Target, a bacterial DUF86 domain-containing protein: MKKREYADYIQDILDAIDSIENFVKDVSLDNFKEDRKTHFAVIRAFEIIGEAANNAYNGLKDKYPQIPWRQMVTMRNKIIHEYFGVDLESVWNTIEQDLPELKSHMLKLKAELTAEEQ

Starting nanobody: QVQLVESGGGLVQAGGSLRLSCAASGFTSFPSEMAWYRQAPGKEREWVAAIETFFGEIKYADSVKGRFTISRDNAKNTVYLQMNSLKPEDTAVYYCYVESDGDYWGQGTQVTVSA

Folding the sequences together gives this model.
């Protein structure tokens, strides 16, 4: 897979992160738990992150082991396989605690991939 | 040059509370798990509580459920253990553990619970 195609997957992750940030802007945990539309939108955005990571994983994992590839892919699988509901507090904790650092890693990776296309 | 530094241990009477902190530094890989272990004199190190990243479960050993709470603040690179309703059998050295590109341990902080 060409470096350009990997950069597109990373951009998909960045766009999904931006969407999540917008969906939960000025939203409390209590409001999030009561807002079925918002938590569906957030969960779908996380599924996009996991799918994009899965497509990029084998091509990038050896050079960029600091990126949480398996955690992003596993997150999607937890959403898909949790038949009796996703733990909304776990989703919220991921947004608050994991997403900011992930975004930082994705921005750096995108910049490196774009520079290497030359 | 990964470092994990525990703090917040000390001497407390049974029924009391302590809050342990673990400050992490030098990590370049995203952590997958953060946990607390403890080791009483003459015993093997035992798992106490864990938190996994990315939709991860928070889990507790049966002996501490309802009394201890693990939490994290990734902006501060810190994991916490709030210990309430402490018992003499909670006396141990408490170790911070982080899993990322390997297994990382702190030096431990002593917790002593007097009757």
């Amino acid at each position: 897979m060409k470096k350009r195609e990997y950069a597109d997957y990373i951009q998909d992750i960045l766009d999904a992160i931006d969407s999540i940030e917008n969906f939960v802007k000025d939203v409390s945990l209590d409001n999030f738990k009561e807002d079925r539309k918002t938590h569906f939108a957030v969960i779908r955005a996380f599924e996009i992150i996991g799918e994009a990571a899965n497509n990029a994983y084998n091509g990038l994992k050896d050079k960029y082991p600091q990126i949480p590839w398996r955690q992003m892919v596993t997150m999607r699988n937890k959403i898909i396989h949790e038949y009796f509901g996703v733990d909304l507090e776990s989703v919220w904790n991921t947004i608050e605690q994991d997403l900011p650092e992930l975004k930082s890693h994705m921005l750096k990776l995108k910049a490196e991939l774009t520079a290497e296309e030359q | 040059q990964v470092q994990l530094v525990e703090s917040g241990g000390g001497l407390v009477q049974a029924g009391g509370s302590l809050r342990l902190s673990c400050a992490a530094s030098g990590f370049t890989s995203f952590p997958s798990e953060m946990a607390w272990y403890r080791q009483a004199p003459g015993k093997e190190r035992e798992w106490v509580a864990a938190i996994e990243t990315f939709f991860g479960e928070i889990k507790y050993a049966d002996s501490v459920k309802g009394r201890f709470t693990i939490s994290r603040d990734n902006a501060k690179n810190t994991v916490y253990l709030q210990m309430n309703s402490l018992k003499p059998e909670d006396t141990a050295v408490y170790y911070c553990y982080v899993e990322s590109d390997g297994d990382y341990w702190g030096q431990g902080t002593q917790v002593t619970v007097s009757a």

The site is mostly helical. Target F46, M75, I79 and V91 form a hydrophobic patch beside S90 and T94, while Q97, D98 and E101 supply polar groups and Q66 and P68 lie in a loop. The nanobody meets it with CDR1, CDR2 and framework residues R72 and N74. Numbering is sequential along each chain rather than by an antibody scheme, and every swap is in the binder. All structures and binding effects here are computed, and none has been tested by experiment.

## F54I+G56F

In CDR2, F54 lies against target P68, Q71, M75, T94, D98 and L102, while G56 only grazes target K78 and S90. Predicted binding for F54I+G56F shows a large loss relative to the starting design. No reliable pose emerges, and the two swaps cannot be judged separately.

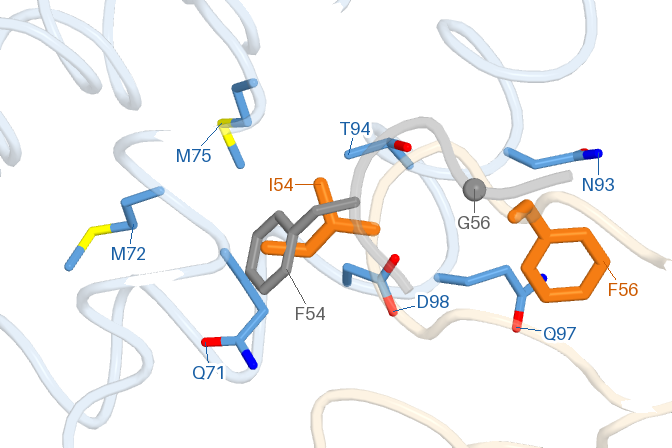
F54I+G56F near target Q71, M75, T94 and D98, with old side chains gray, new ones orange and target residues blue. Each close-up shows one of several predicted models, with close polar atoms joined by dashes; the text counts only contacts that most of the models share.

## F54Y

F54Y adds a hydroxyl to the ring that sits among target P68, M75 and L102. The binder bearing it is predicted to fall far short of the starting design. The model cannot place it with confidence, perhaps because this partly nonpolar pocket has no room or partner for a hydroxyl.

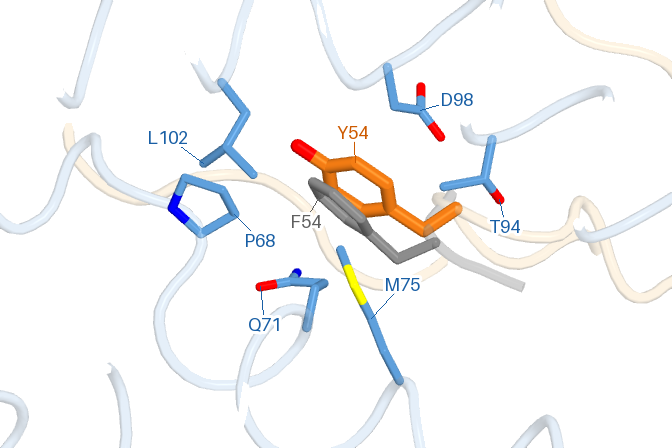
F54Y with target P68, Q71, M75 and L102.

## F55L

F55L replaces the CDR2 ring that rests on target F46, M75, I79, V91 and T94. Modeled binding goes up, making this the best design so far. Leucine keeps all five contacts. The backbone hydrogen bond to target S90 passes from binder position 55 to G56, and binder R72 gains one to target N93, although F30 and F54 each shed a contact. A smaller hydrophobic side chain may let the loop settle more comfortably.

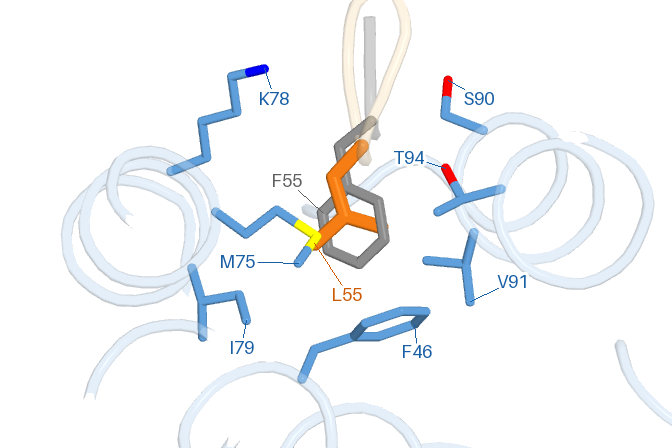
F55L with target F46, M75, I79 and V91.

## F54A

F54A cuts back to a methyl the side chain now touching target P68, Q71, M75 and D98. The predicted change in binding is a large decrease. No convincing complex forms, probably because alanine leaves the pocket mostly empty.

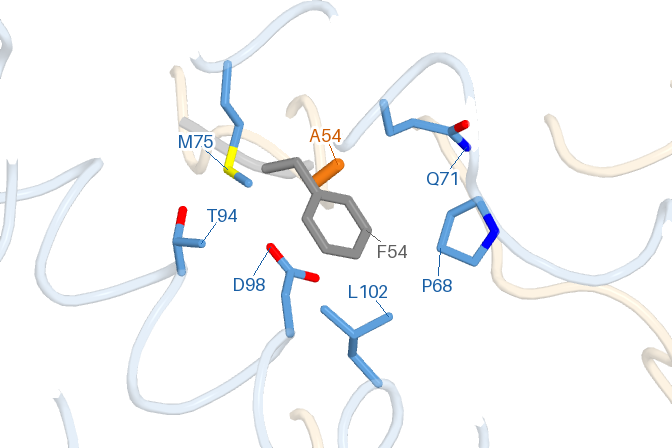
F54A, laid onto the earlier design's pose, with target P68, Q71, M75 and D98.

## L55F+D103E

L55F+D103E restores the ring on the hydrophobic patch and lengthens a CDR3 residue with no steady target contact. The predicted effect is weaker binding than in the best design so far. F55 covers the patch and reaches target K78, but the hydrogen bonds from binder G56 to target S90 and binder R72 to target N93 disappear. This mirrors F55L and suggests the ring is responsible, though D103E is not tested alone.

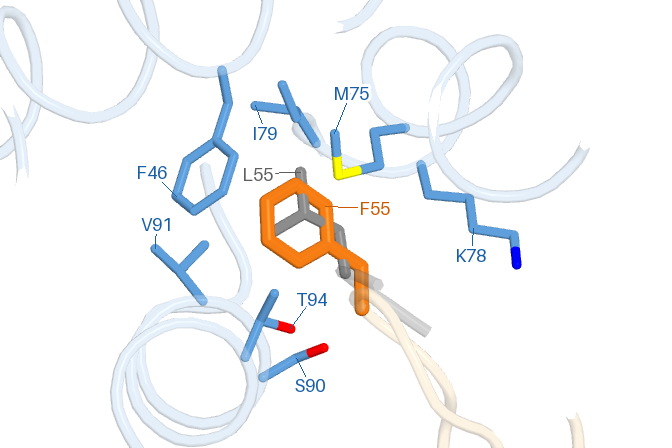
L55F with target F46, M75, K78 and I79.

## F54L

F54L puts a branched aliphatic side chain in place of the ring against target P68, Q71, M75 and D98. The modeled interaction loses much of its strength against the best design so far. L54 ends up on target Y57 and V73, away from its pocket, and binder R72 loses target N93. In this background, leucine seems insufficient to hold the original pose.

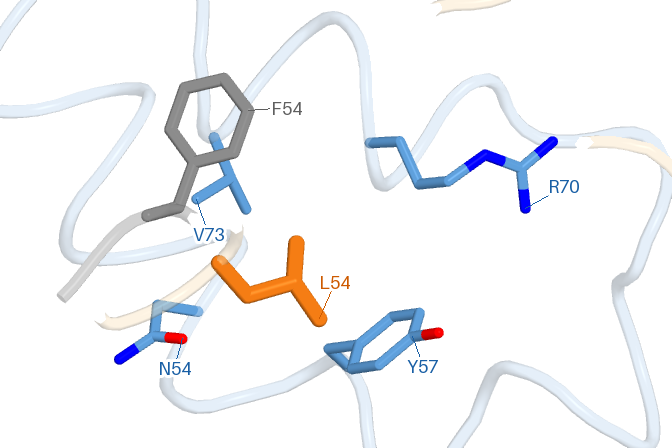
F54L, with the old binder laid onto the new pose, near target Y57, R70 and V73.

## L55T

L55T shortens the side chain on target F46, M75, I79, V91 and T94 and gives it a hydroxyl. The predicted result is a large loss relative to the best design so far. The pose is uncertain, and threonine is probably too short and polar to cover the patch.

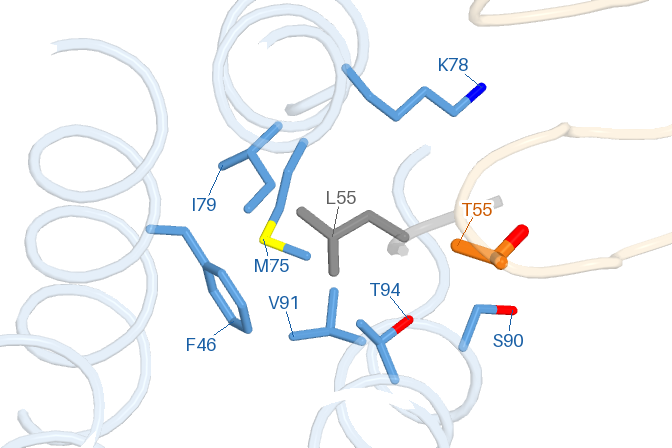
L55T with target F46, M75, I79 and V91.

## F30M+L55R

F30M+L55R changes both the CDR1 ring on target P68, E101 and L102 and the leucine on the hydrophobic patch. This binder is predicted to underperform the best design so far by a wide margin. It finds no dependable pose. Burying arginine's charge could be costly, but the loss of the F30 ring may also contribute.

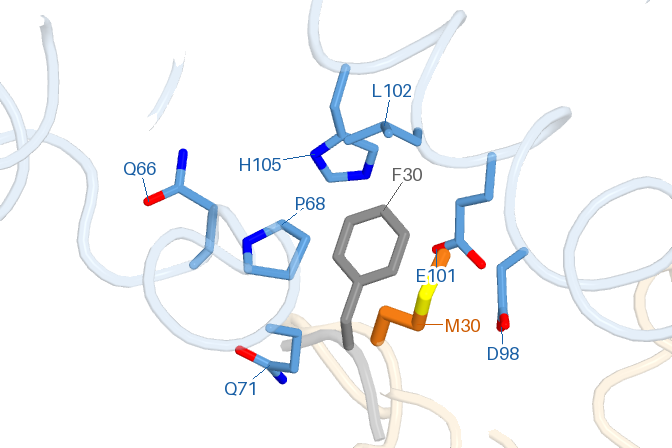
F30M, laid onto the earlier design's pose, with target P68, E101 and L102.

## L55Q

L55Q offers target M75, I79 and V91 an amide of roughly leucine's size. Computed binding drops sharply. With no trustworthy pose, the likely explanation is chemical: an amide gives up water on burial and finds few partners among nonpolar side chains.

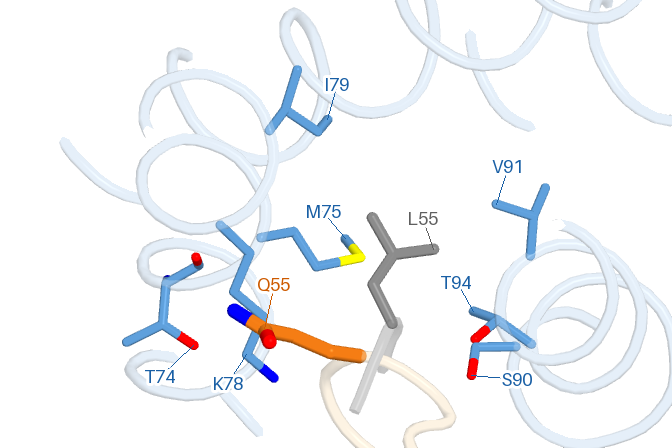
L55Q, laid onto the earlier design's pose, with target M75, I79 and V91.

## G56R

G56R adds a long, charged side chain where the glycine backbone hydrogen-bonds to target S90. The expected change in binding is a large decrease. The model settles on no clear arrangement. The loop may need glycine's backbone freedom, or simply lack space here.

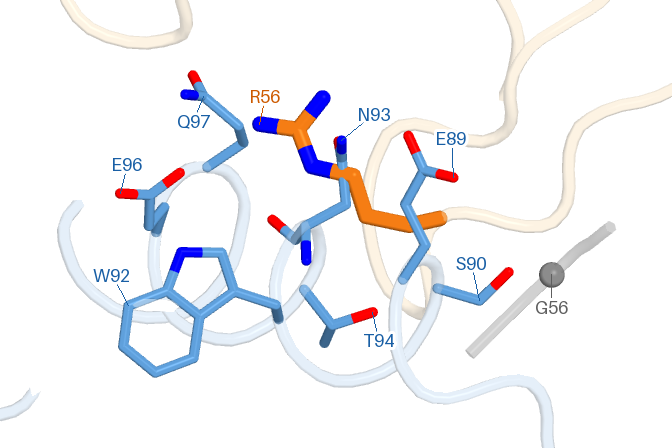
G56R, laid onto the earlier design's pose, with target E89, S90 and N93.

## E99K

E99K reverses the charge of a CDR3 residue that has no steady contact with the target. The predicted effect is stronger binding, and this becomes the best design so far, carrying F55L+E99K. K99 makes no steady contact either, so the contacts do not explain the gain. A longer-range attraction to the site's acidic residues is one possibility.

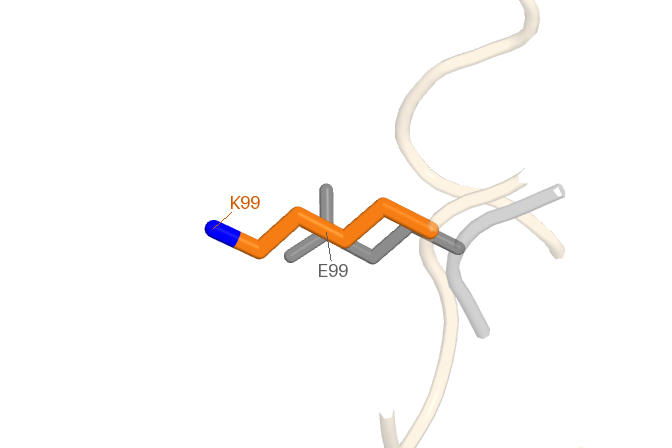
E99K, with no target residue close enough to be drawn.

## T53H+G56L

T53H+G56L enlarges two CDR2 residues: T53, which brushes target Q71, K78 and D98, and G56, which bonds to target S90. The interaction is predicted to be far weaker than in the best design so far. H53 hydrogen-bonds to target D98, but L56 loses the S90 bond and only skims target T74 and K78. Binder F30 slides off target E101, L102 and H105. The added bulk seems to shift the binder, and either swap could be the cause.

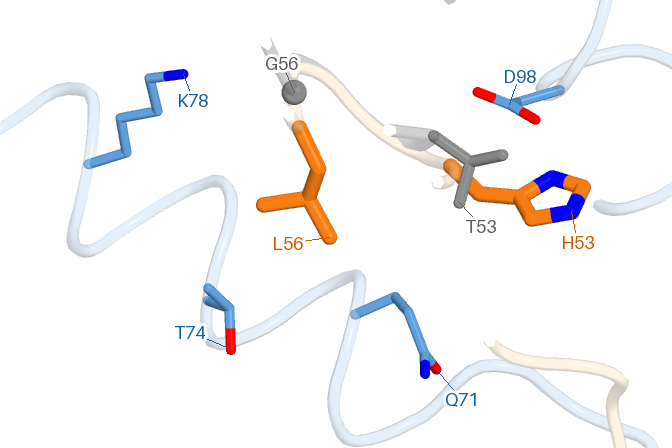
T53H+G56L with target Q71, T74, K78 and D98.

## P31K+F54L

P31K+F54L replaces a CDR1 proline that hardly reaches target Q71, along with the ring against target P68, Q71, M75 and D98. Predicted binding shows a gain, and both swaps join F55L+E99K in the best design so far.

K31 forms a salt bridge and a backbone hydrogen bond with target E101, and L54 keeps the ring's four packing partners. Binder S29 and F30 engage target Q66, while binder R72 loses target N93. Since F54L without P31K or E99K is displaced in the earlier model, firmer CDR1 anchoring may be what lets leucine stay. P31K is not tested alone, so the credit stays with the pair.

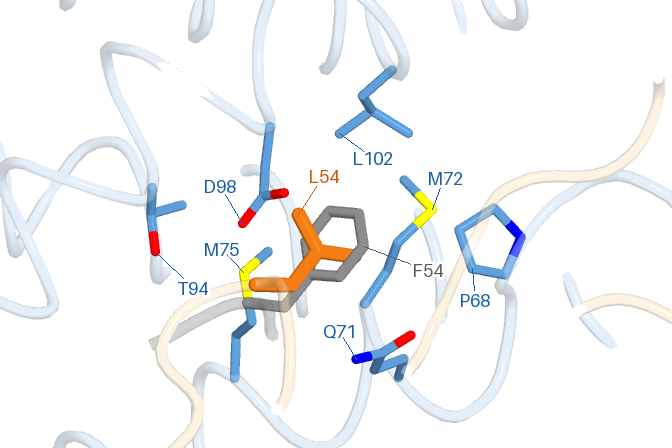
F54L with target P68, Q71, M75 and D98.

## S100A

S100A removes a hydroxyl from a CDR3 residue with no steady target contact. The binder bearing it is predicted to perform like the best design so far, and the swap is not kept. A100 also stays clear of the target, which fits the unchanged outcome, although binder F30 loses its contact with target D98.

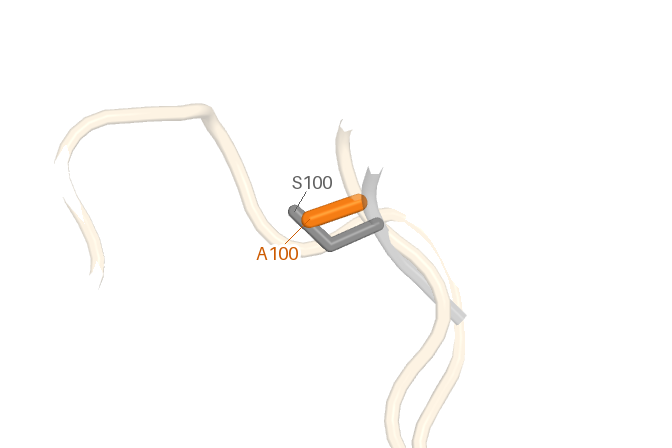
S100A, with no target residue near enough to be drawn.

## S29D+T53S

S29D+T53S alters a CDR1 serine touching target Q66 and a threonine that now hydrogen-bonds to target Q71 and leans on D98. Modeled binding goes down. D29 still touches Q66. S53 keeps the backbone bond to Q71 and gains a hydrogen bond to D98, but loses the other Q71 bond and the packing on D98. Either the missing methyl or the extra negative charge near an acidic site could account for the loss.

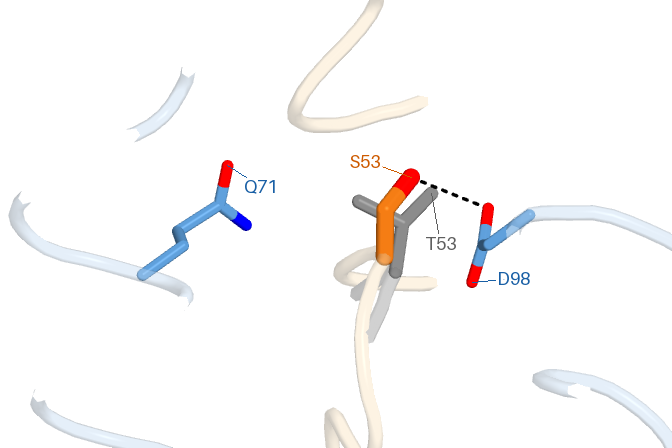
T53S with target Q71 and D98.

## L55T with P31K+F54L+E99K

L55T now enters the design carrying P31K+F54L+E99K, where L55 touches target M75, I79, V91 and T94. The computed change in binding is a large decrease. T55 leaves the patch for target Q71, binder L54 shifts toward target T94 and L102, and binder F30 loses its backbone bond to target Q66. The added CDR1 contacts apparently cannot make up for an uncovered patch.

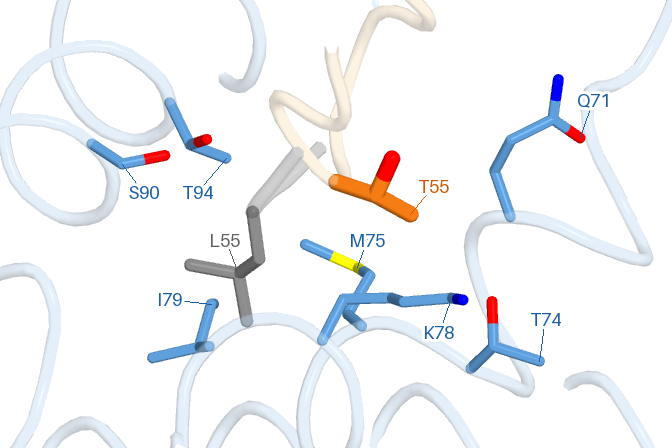
L55T with target Q71, M75, I79 and T94.

## T53E

T53E puts a carboxylate in place of the threonine that bonds to target Q71 and rests against D98. Binding is expected to get much weaker. No credible pose results, plausibly because the longer side chain crowds the interface and repels target D98.

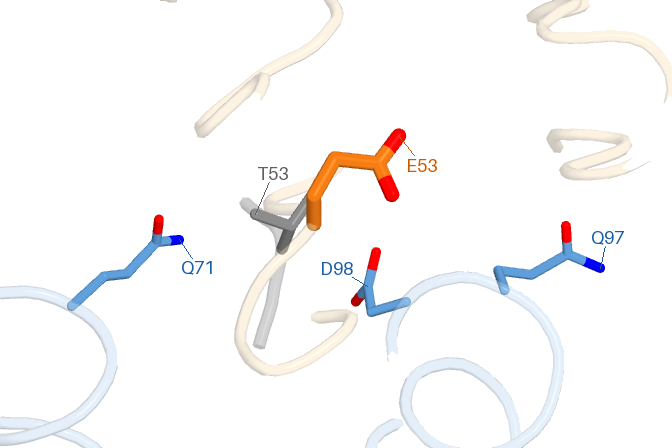
T53E, laid onto the earlier design's pose, with target Q71, Q97 and D98.

## What the target wants

The best design overall is P31K+F54L+F55L+E99K: QVQLVESGGGLVQAGGSLRLSCAASGFTSFKSEMAWYRQAPGKEREWVAAIETLLGEIKYADSVKGRFTISRDNAKNTVYLQMNSLKPEDTAVYYCYVKSDGDYWGQGTQVTVSA

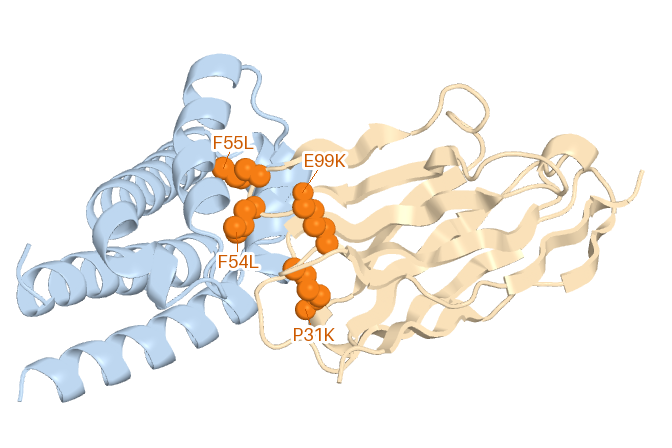
The whole final complex, with the target pale blue, the binder pale orange and side chains that differ from the start as orange spheres.

This design has a confidently modeled interface and is predicted to bind far better than the start.

The predictions favor two hydrophobic side chains at the tip of CDR2. Binder position 55 covers target M75, I79, V91 and T94, where leucine does better than phenylalanine. Position 54 fills the pocket by target P68, Q71 and M75 with phenylalanine, or with leucine in the design that also carries K31 and K99. On either side, the models favor small residues: T53 against target Q71 and D98, and G56 bonding to target S90.

Around that core, binder F30 spreads over target P68, L102 and H105, and framework N74 hydrogen-bonds to target Q97. Positive charge appears to suit the acidic edge, with binder K31 pairing with target E101 and binder R72 with target D98. K99 is also favored, without a direct contact.

The predictions argue against polar or charged side chains at binder position 55, alanine or tyrosine at 54, glutamate at 53 and added bulk at 56.